Reshaping a minibinder against a YdhG-like domain

A phenylalanine on one helix is the landmark of this site on the target, a YdhG-like domain-containing protein from Flavobacteriales. A 66-residue minibinder lays two helices across the site. Every structure and binding outcome here is a computer prediction, not a measurement.

Target sequence: MNLESVIEKRGEHCAEELRFTRNLILSSHLGINESIKYGLPFFSLKRIMAYMDVQKGKPIVAFMNGTKFGELSKELDFTGRKRVGHFSLANLNEKRHEILCALIDVAIEYDLGNH

Starting binder: MERLSEAERETRREAYFELFEMAKTASPEFKARIDLAMDRIYDRMTKEIGEEQFNELLQEVLDELQ

This is the structural model for those sequences.
């Protein structure tokens, strides 16, 4: 099952944003690898740093170490989780796009072992 | 530090191609986000592999889009 099939099964209405954010993550650092795990796209450098999903019809990106992002952790939803933070990709505007970029950047920094 | 395996290059080429493809039919609001992403990519890639290598890769993508 390829990424396109996973996206279309989980929410065709979200496909545009999922494809965009996937490509945004992959283009943020030369060492980022994508893998499909549990039917979801996971992104790693030294370790798995993030994955994407559709929850209740809404696209999200999940940061495995979201509690460790300093002030940027406030941009994440930790409901029901102790460490993994969710960022909604629904209806992004330019301001939230820049927040997403900052989150990706700090996730990369954390994965590389320095903040 | 410049590090660009064939797999790394191909992954980025595919990502850039898809972003340009999406821009063809994007609403103005979505196009603005794609433009921001492309500016970010240019800045990062030219720092990591140099402007000459990045422009070669970008030209390959643009040629494929035609």
């Amino acid at each position: 099952m390829n990424l396109e099939s996973v996206i279309e099964k989980r929410g065709e209405h979200c496909a545009e944003e999922l494809r965009f954010t996937r490509n945004l993550i992959l283009s943020s650092h030369l060492g980022i690898n994508e893998s499909i795990k549990y039917g979801l796209p996971f992104f790693s450098l030294k370790r798995i740093m993030a994955y994407m999903d559709v929850q209740k019809g809404k696209p999200i990106v999940a940061f495995m170490n979201g509690t460790k992002f300093g002030e940027l952790s406030k941009e994440l939803d930790f409901t029901g989780r102790k460490r993994v933070g969710h960022f909604s990709l629904a209806n992004l505007n330019e301001k939230r796009h820049e927040i997403l970029c900052a989150l990706i950047d700090v996730a990369i920094e954390y994965d590389l072992g320095n903040h | 530090m410049e590090r660009l395996s064939e797999a790394e290059r191909e992954t980025r080429r595919e990502a850039y191609f898809e972003l340009f493809e999406m821009a063809k039919t994007a609403s103005p609001e979505f196009k603005a986000r794609i433009d921001l992403a492309m500016d970010r990519i240019y800045d990062r890639m030219t720092k990591e592999i140099g402007e000459e290598q990045f422009n070669e890769l970008l030209q390959e993508v643009l040629d494929e889009l035609q």

All mutations are in the binder. Each mutant is made from the running best, initially the starting binder, and compared with it.

Mutant 1. Q: Binder Thr11, in the first helix, rests against target Leu26. Would T11I strengthen the binder's grip? A: Yes, predicted binding is stronger, and T11I enters the running best. Ile11 meets the same leucine, and binder Tyr16 now touches target Ser27. A larger, fully nonpolar side chain probably suits the leucine better than one bearing a hydroxyl.

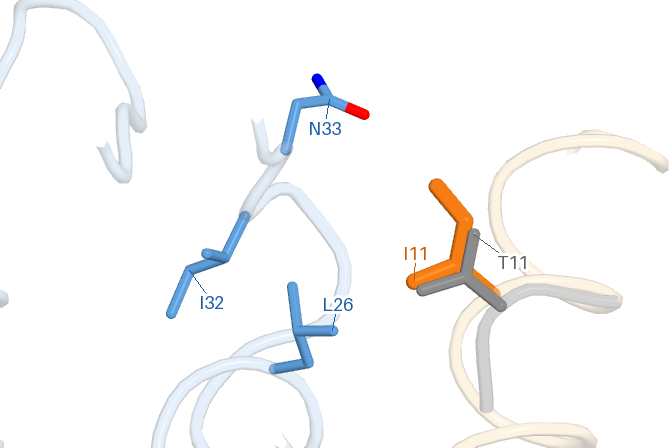
T11I near target Leu26, Ile32 and Asn33, with the old side chain gray, the new one orange and target residues blue. Each close-up shows one of several predicted models, with close polar atoms joined by dashes; the text goes by what most predictions agree on, which may be fewer bonds.

Mutant 2. Q: In the second helix, binder Leu36 touches target Glu94 and His97, while Arg44 hydrogen-bonds to the target's Ser28 backbone and pairs with its Asp105. Would skipping L36F with R44Q mean missing a better binder? A: No, predicted binding falls steeply. Phe36 shifts to target Glu98 and Cys101, and Gln44 only grazes the arginine's partners. The lost salt bridge and the bulky ring may both contribute.

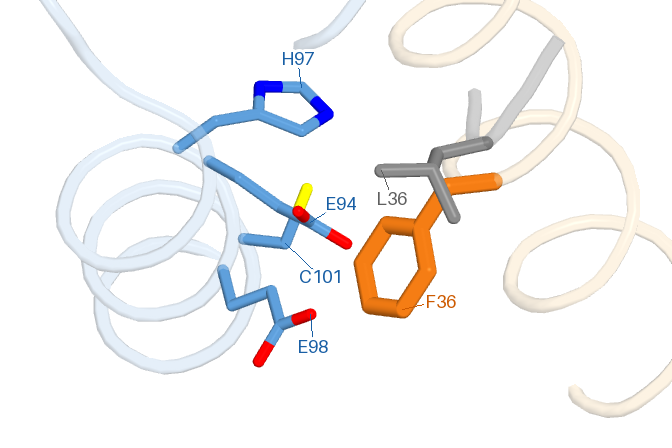
L36F beside target Glu94, His97, Glu98 and Cys101.

Mutant 3. Q: Binder Leu19 lies against target Phe20 and Asn23, and binder Leu36 against target Glu94 and His97. Would you expect L19V with L36I to loosen the hold? A: Yes, the modelled hold loosens. Ile36 adds target Glu98, but the shorter Val19 no longer reaches target Asn23. Lost reach could be responsible, as could placing two beta-branched residues in helices, where leucine is usually more comfortable.

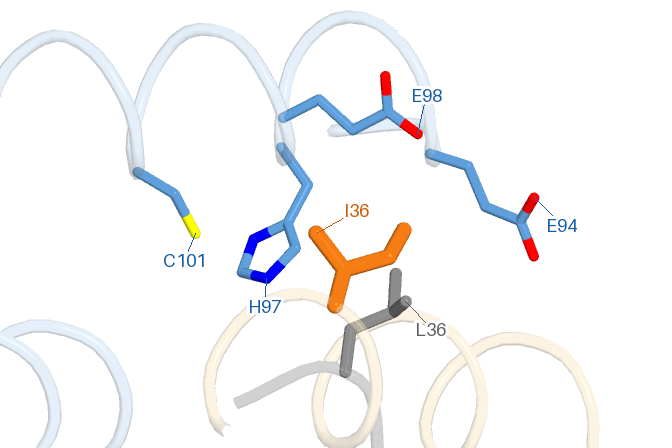
L36I beside target Glu94, His97, Glu98 and Cys101.

Mutant 4. Q: Binder Phe30 and Ile34 both meet target Phe20, and the former also touches target Glu16. What verdict would you give F30N with I34L? A: Strongly unfavourable in the prediction. No reliable bound arrangement emerges, so new contacts cannot be read. Trading an aromatic ring for a small amide may uncover the target's phenylalanine, though I34L could share the blame.

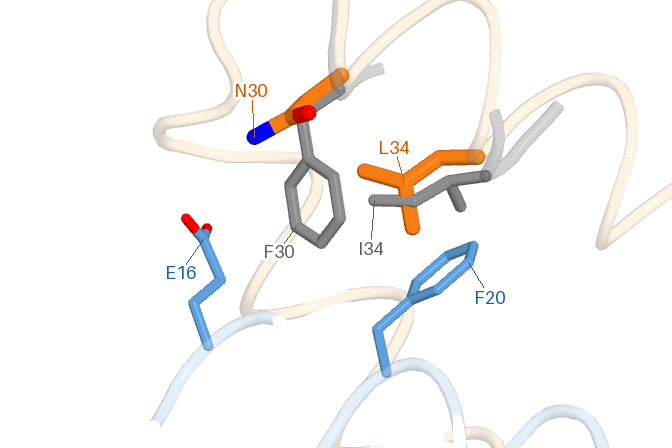
F30N and I34L with target Glu16 and Phe20.

Mutant 5. Q: Binder Ala37, in the second helix, sits against target Phe20. Does A37V improve or worsen binding? A: It greatly worsens predicted binding. Val37 adds target Leu24, but the binder's first helix loses contacts with target Glu16, Ser27 and Ile32. Two extra methyl groups in a tight space probably push the binder out of position.

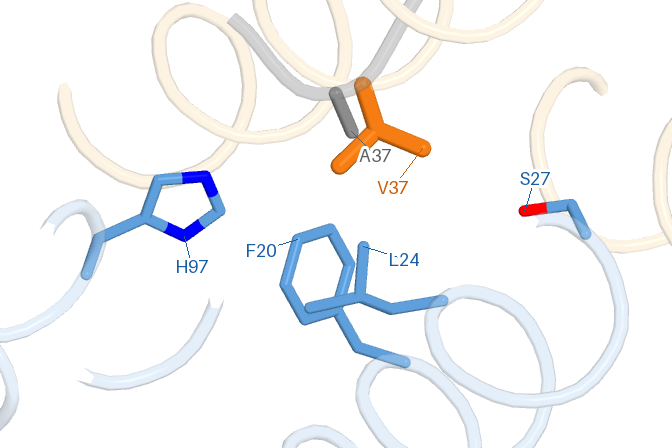
A37V among target Phe20, Leu24, Ser27 and His97.

Mutant 6. Q: Binder Arg12 hydrogen-bonds to the target backbone at Leu26, His29, Leu30 and Ile32. Binder Arg40 bonds to the target's Ser28, touches its Cys101 and forms a salt bridge with its Asp105. R12F with R40A: keep or toss? A: Toss; computed binding is far weaker. Phe12 lies on target Ser27 and Leu30, while Ala40 makes no lasting contact. Either the missing backbone bonds or the emptied space at position 40 could explain the drop.

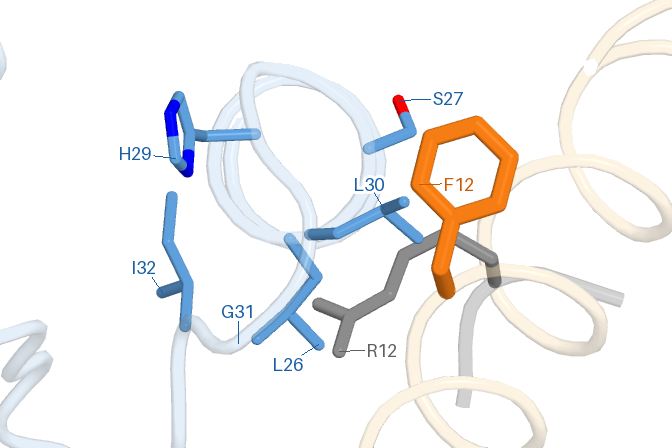
R12F beside the target stretch from Leu26 to Ile32.

Mutant 7. Q: Binder Ile11 touches target Leu26, and binder Ala37 touches target Phe20. Would I11T with A37I strengthen the grip? A: No, the predicted grip is much weaker. Thr11 adds target Glu34 and Ile37 adds target Asn23 and Leu24, while binder Leu19 loses target Phe20. Crowding at position 37 would fit the A37V result, although this mutant also undoes a helpful mutation.

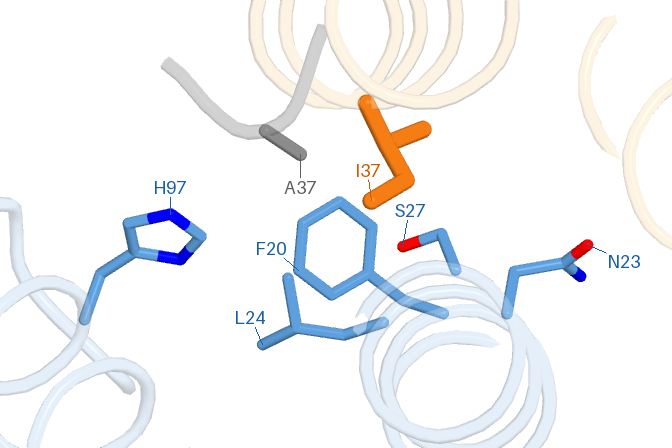
A37I among target Phe20, Asn23, Leu24, Ser27 and His97.

Mutant 8. Q: Binder Arg33 forms a salt bridge with target Glu17 and lies along target Phe20, Leu92 and His97. Would leaving out R33K cost us a better binder? A: No, predicted binding declines sharply. Lys33 keeps target Leu92 and His97 and bonds to the leucine's backbone, but loses target Glu17 and Phe20. Charge alone seems insufficient; arginine's longer reach and flat, multiply hydrogen-bonding tip probably matter.

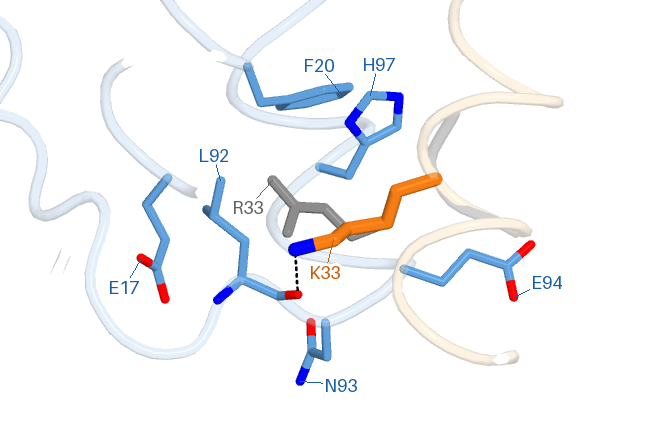
R33K with target Glu17, Phe20, Leu92 and His97.

Mutant 9. Q: Binder Glu18, in the first helix, leans on target Asn23. Would you expect E18T to loosen the hold? A: No, the computed hold is about the same, and the running best keeps Glu18. Thr18 touches the same asparagine, suggesting that this contact needs neither glutamate's length nor its charge.

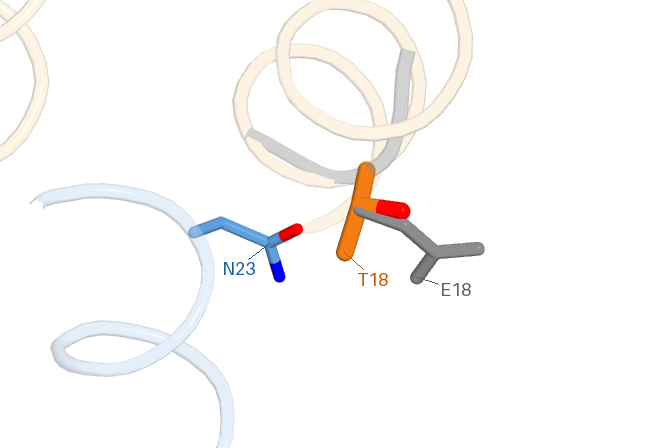
E18T beside target Asn23.

Mutant 10. Q: Binder Ile34 contacts target Phe20, and binder Met45 contacts the target loop at His29 and Leu30. What is your verdict on I34V with M45F? A: Unfavourable; predicted binding goes down. Both positions keep their partners and Phe45 adds target Ser27, so the contacts do not explain the decline. Valine may fill its space less well, or the rigid ring may fit less easily than methionine.

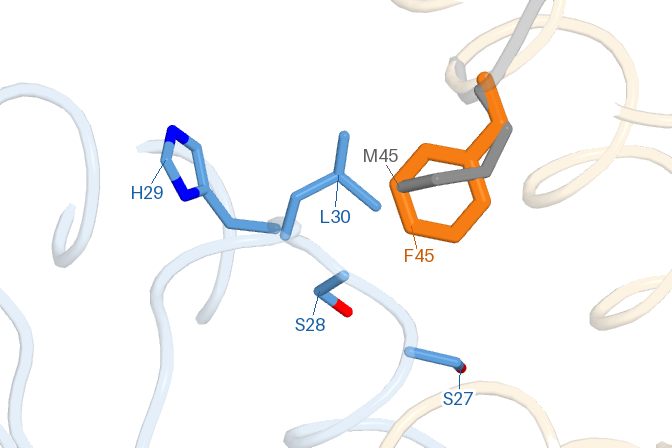
M45F with target Ser27, Ser28, His29 and Leu30.

Mutant 11. Q: Binder Glu8, early in the first helix, just brushes target Leu30 and Gly31. Can you tell whether E8Y improves or worsens binding? A: It worsens modelled binding. Tyr8 settles on target Gly31 and binder Arg40 gains a bond to the target's Cys101 backbone. However, binder Met22 leaves target Glu16 and binder Arg44 loses its bond to target Ser28. Accommodating the ring may shift the wider interface.

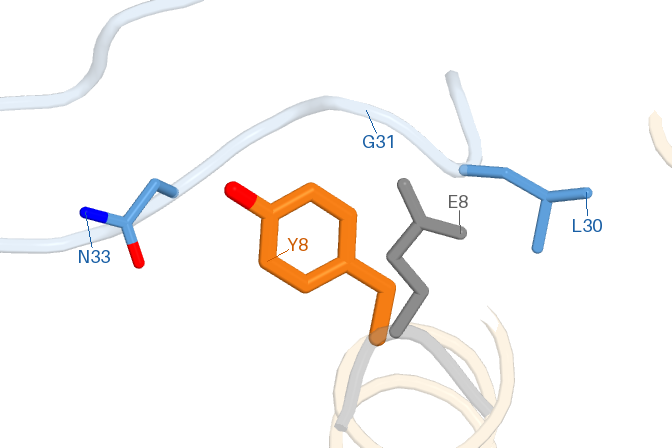
E8Y near target Leu30, Gly31 and Asn33.

Mutant 12. Q: Binder Arg12 bonds to the backbone around target Leu30, while the binder's own Phe20 has no stable target contact. R12F with F20A: keep or toss? A: Keep; predicted binding improves, and both join the running best. Phe12 covers target Ser27 and Leu30, Ala20 stays out of contact, and binder Glu8, Ala15 and Met45 gain target Gly31, Leu26 and Ser28 respectively. Nonpolar packing can apparently replace the backbone bonds, though neither mutation is tested alone. This points to R40A as the likelier problem in mutant 6.

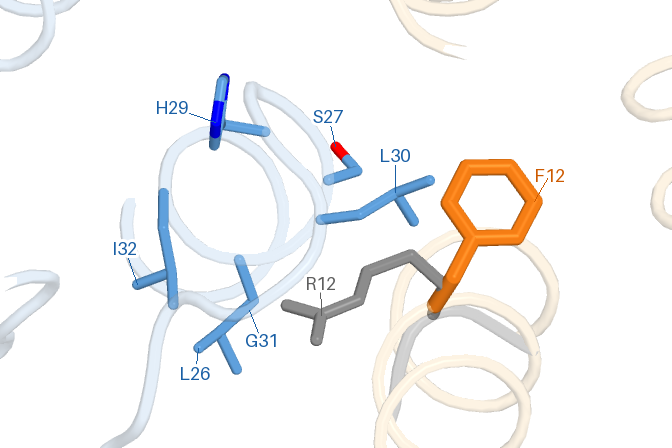
R12F with target Leu26, Ser27, His29, Leu30, Gly31 and Ile32.

Mutant 13. Q: Binder Arg33 pairs with target Glu17 and touches target Phe20, Leu92, Glu94 and His97; binder Ala37 meets the same phenylalanine. Would R33Y with A37N strengthen the grip? A: No, the predicted grip is far weaker, and the binder cannot be placed with confidence. Tyrosine cannot form the salt bridge, and asparagine brings polar bulk to an apparently tight spot, so either could be at fault.

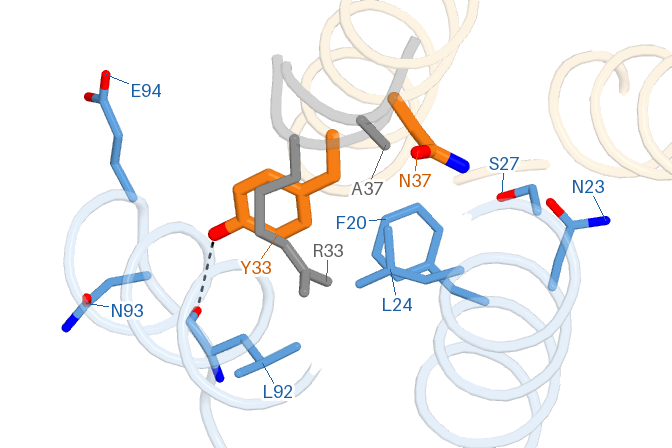
R33Y and A37N near target Phe20, Asn23, Leu24, Leu92 and Glu94.

Mutant 14. Q: Binder Arg44 touches target Ser28, bonds to its backbone and pairs with target Asp105. If R44I were left off the panel, would we miss a better binder? A: No, computed binding declines. Ile44 still touches the serine but makes neither polar interaction, and the first helix loses packing against target Leu26 and Gly31. This acidic edge of the site probably prefers a long, positive hydrogen-bond donor.

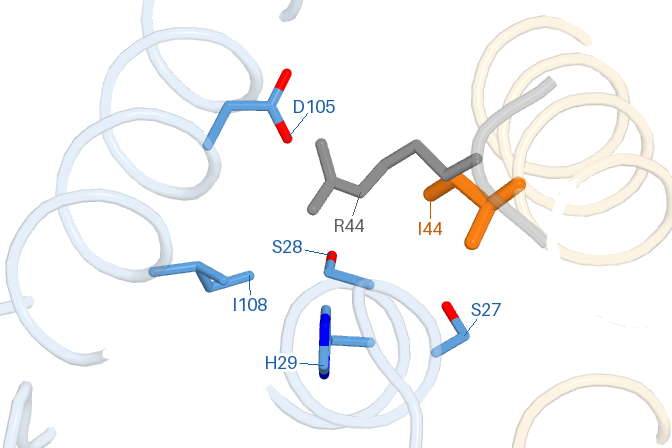
R44I near target Ser28, His29, Asp105 and Ile108.

Mutant 15. Q: Binder Arg40 engages target Ser28, Cys101 and Asp105, while binder Glu48 touches and hydrogen-bonds to target His29 and Leu30. Would you expect R40F with E48D to loosen the hold? A: No, the predicted hold tightens, and both pass into the running best. Phe40 nestles among target Leu24, Cys101, Ile104 and Asp105. Asp48 keeps the histidine bond but sits near the like charge of target Glu109. Filling a largely nonpolar patch plausibly outweighs the lost salt bridge, though the two mutations are not separated.

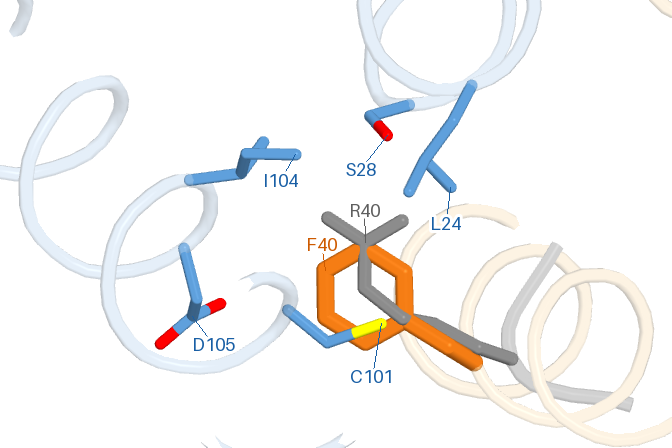
R40F among target Leu24, Ser28, Cys101, Ile104 and Asp105.

Mutant 16. Q: Binder Phe30 rests on target Glu16 and Phe20, and binder Arg33 links target Glu17 to the target's Leu92 to His97 region. What verdict would you give F30E with R33E? A: Very unfavourable; predicted binding plunges, leaving no trustworthy complex to inspect. Two new carboxylates would probably be repelled by the target's glutamates, besides sacrificing the ring's packing and the salt bridge.

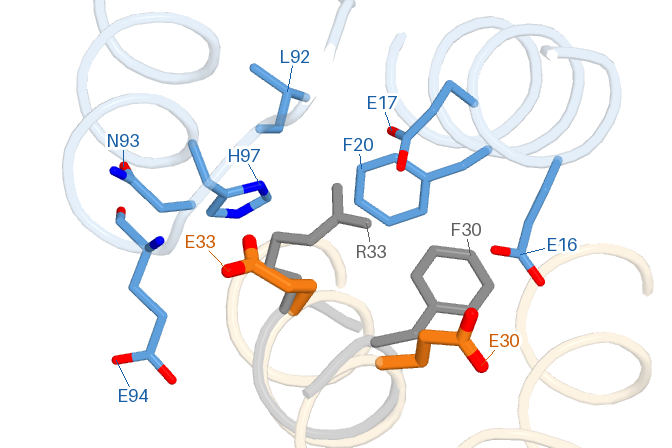
F30E and R33E, laid onto the earlier design's pose, with target Glu16, Glu17, Phe20 and Glu94.

Mutant 17. Q: Binder Leu4, in the opening loop, touches target Leu30, and binder Glu18 touches target Asn23. Does L4G with E18L improve or worsen binding? A: Predicted binding is far worse, and the binder's placement is too uncertain to show why. Glycine removes a nonpolar contact and adds flexibility, which may matter, but tolerance of threonine at position 18 does not clear leucine.

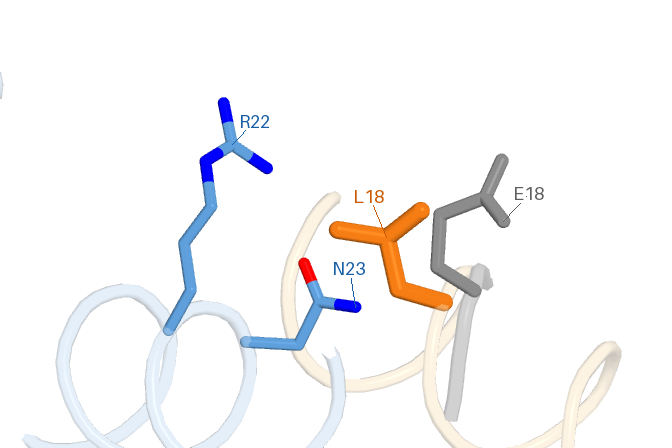
E18L, laid onto the earlier design's pose, beside target Arg22 and Asn23.

Mutant 18. Q: Binder Ala37 touches target Phe20, and its backbone hydrogen-bonds to target His97. A37P: keep or toss? A: Toss; modelled binding is much weaker. Pro37 contacts target Phe20, Leu24, His97 and Cys101, but binder Arg33 loses its salt bridge to target Glu17. Proline adds bulk and lacks the amide hydrogen a helix relies on, so it probably distorts this segment.

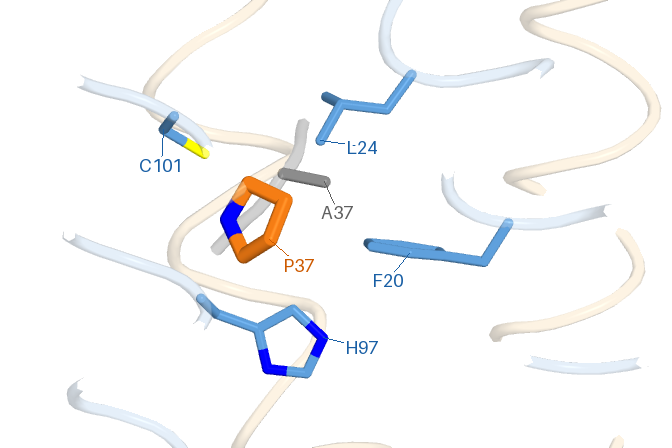
A37P among target Phe20, Leu24, His97 and Cys101.

The best design overall is mutant 15, which carries T11I, R12F, F20A, R40F and E48D. It is predicted to bind far better than the starting binder, with a confidently modelled interface.

Final binder: MERLSEAEREIFREAYFELAEMAKTASPEFKARIDLAMDFIYDRMTKDIGEEQFNELLQEVLDELQ

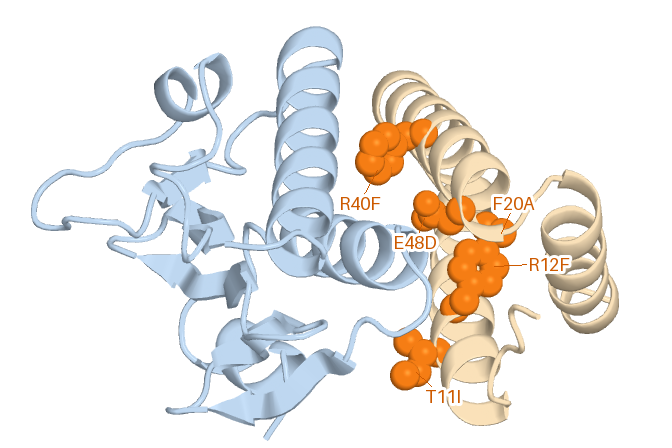
The final complex, with the target pale blue, the binder pale orange and side chains that differ from the start as orange spheres.

What does this target want from a binder? The predictions favour a close nonpolar collar around target Phe20, supplied by binder Leu19, Met22, Phe30, Ile34 and Ala37. Position 37 does best as alanine: every mutant with something larger there fares far worse, even when it gains contacts. Nearby, binder Leu36 rests on target Glu94 and His97, and neither paired mutant that replaces it helps.

The predictions also favour nonpolar side chains beyond that collar: isoleucine at binder position 11 against target Leu26, phenylalanine at 12 over target Ser27 and Leu30, and phenylalanine at 40 among target Leu24, Cys101 and Ile104. The case for each phenylalanine rests on a paired mutation. Binder Leu4, Met45 and Ile49 complete the cover of target Leu30.

Two binder arginines appear worth keeping: Arg33 for target Glu17, where even lysine falls well short, and Arg44 for target Ser28 and Asp105. Position 18 accepts threonine with little change. For predicted binding, avoid bulk or proline at 37, tyrosine at 8, and acidic residues facing target Glu16 and Glu17, and be wary of stripping the large side chains from positions 4, 30 and 40.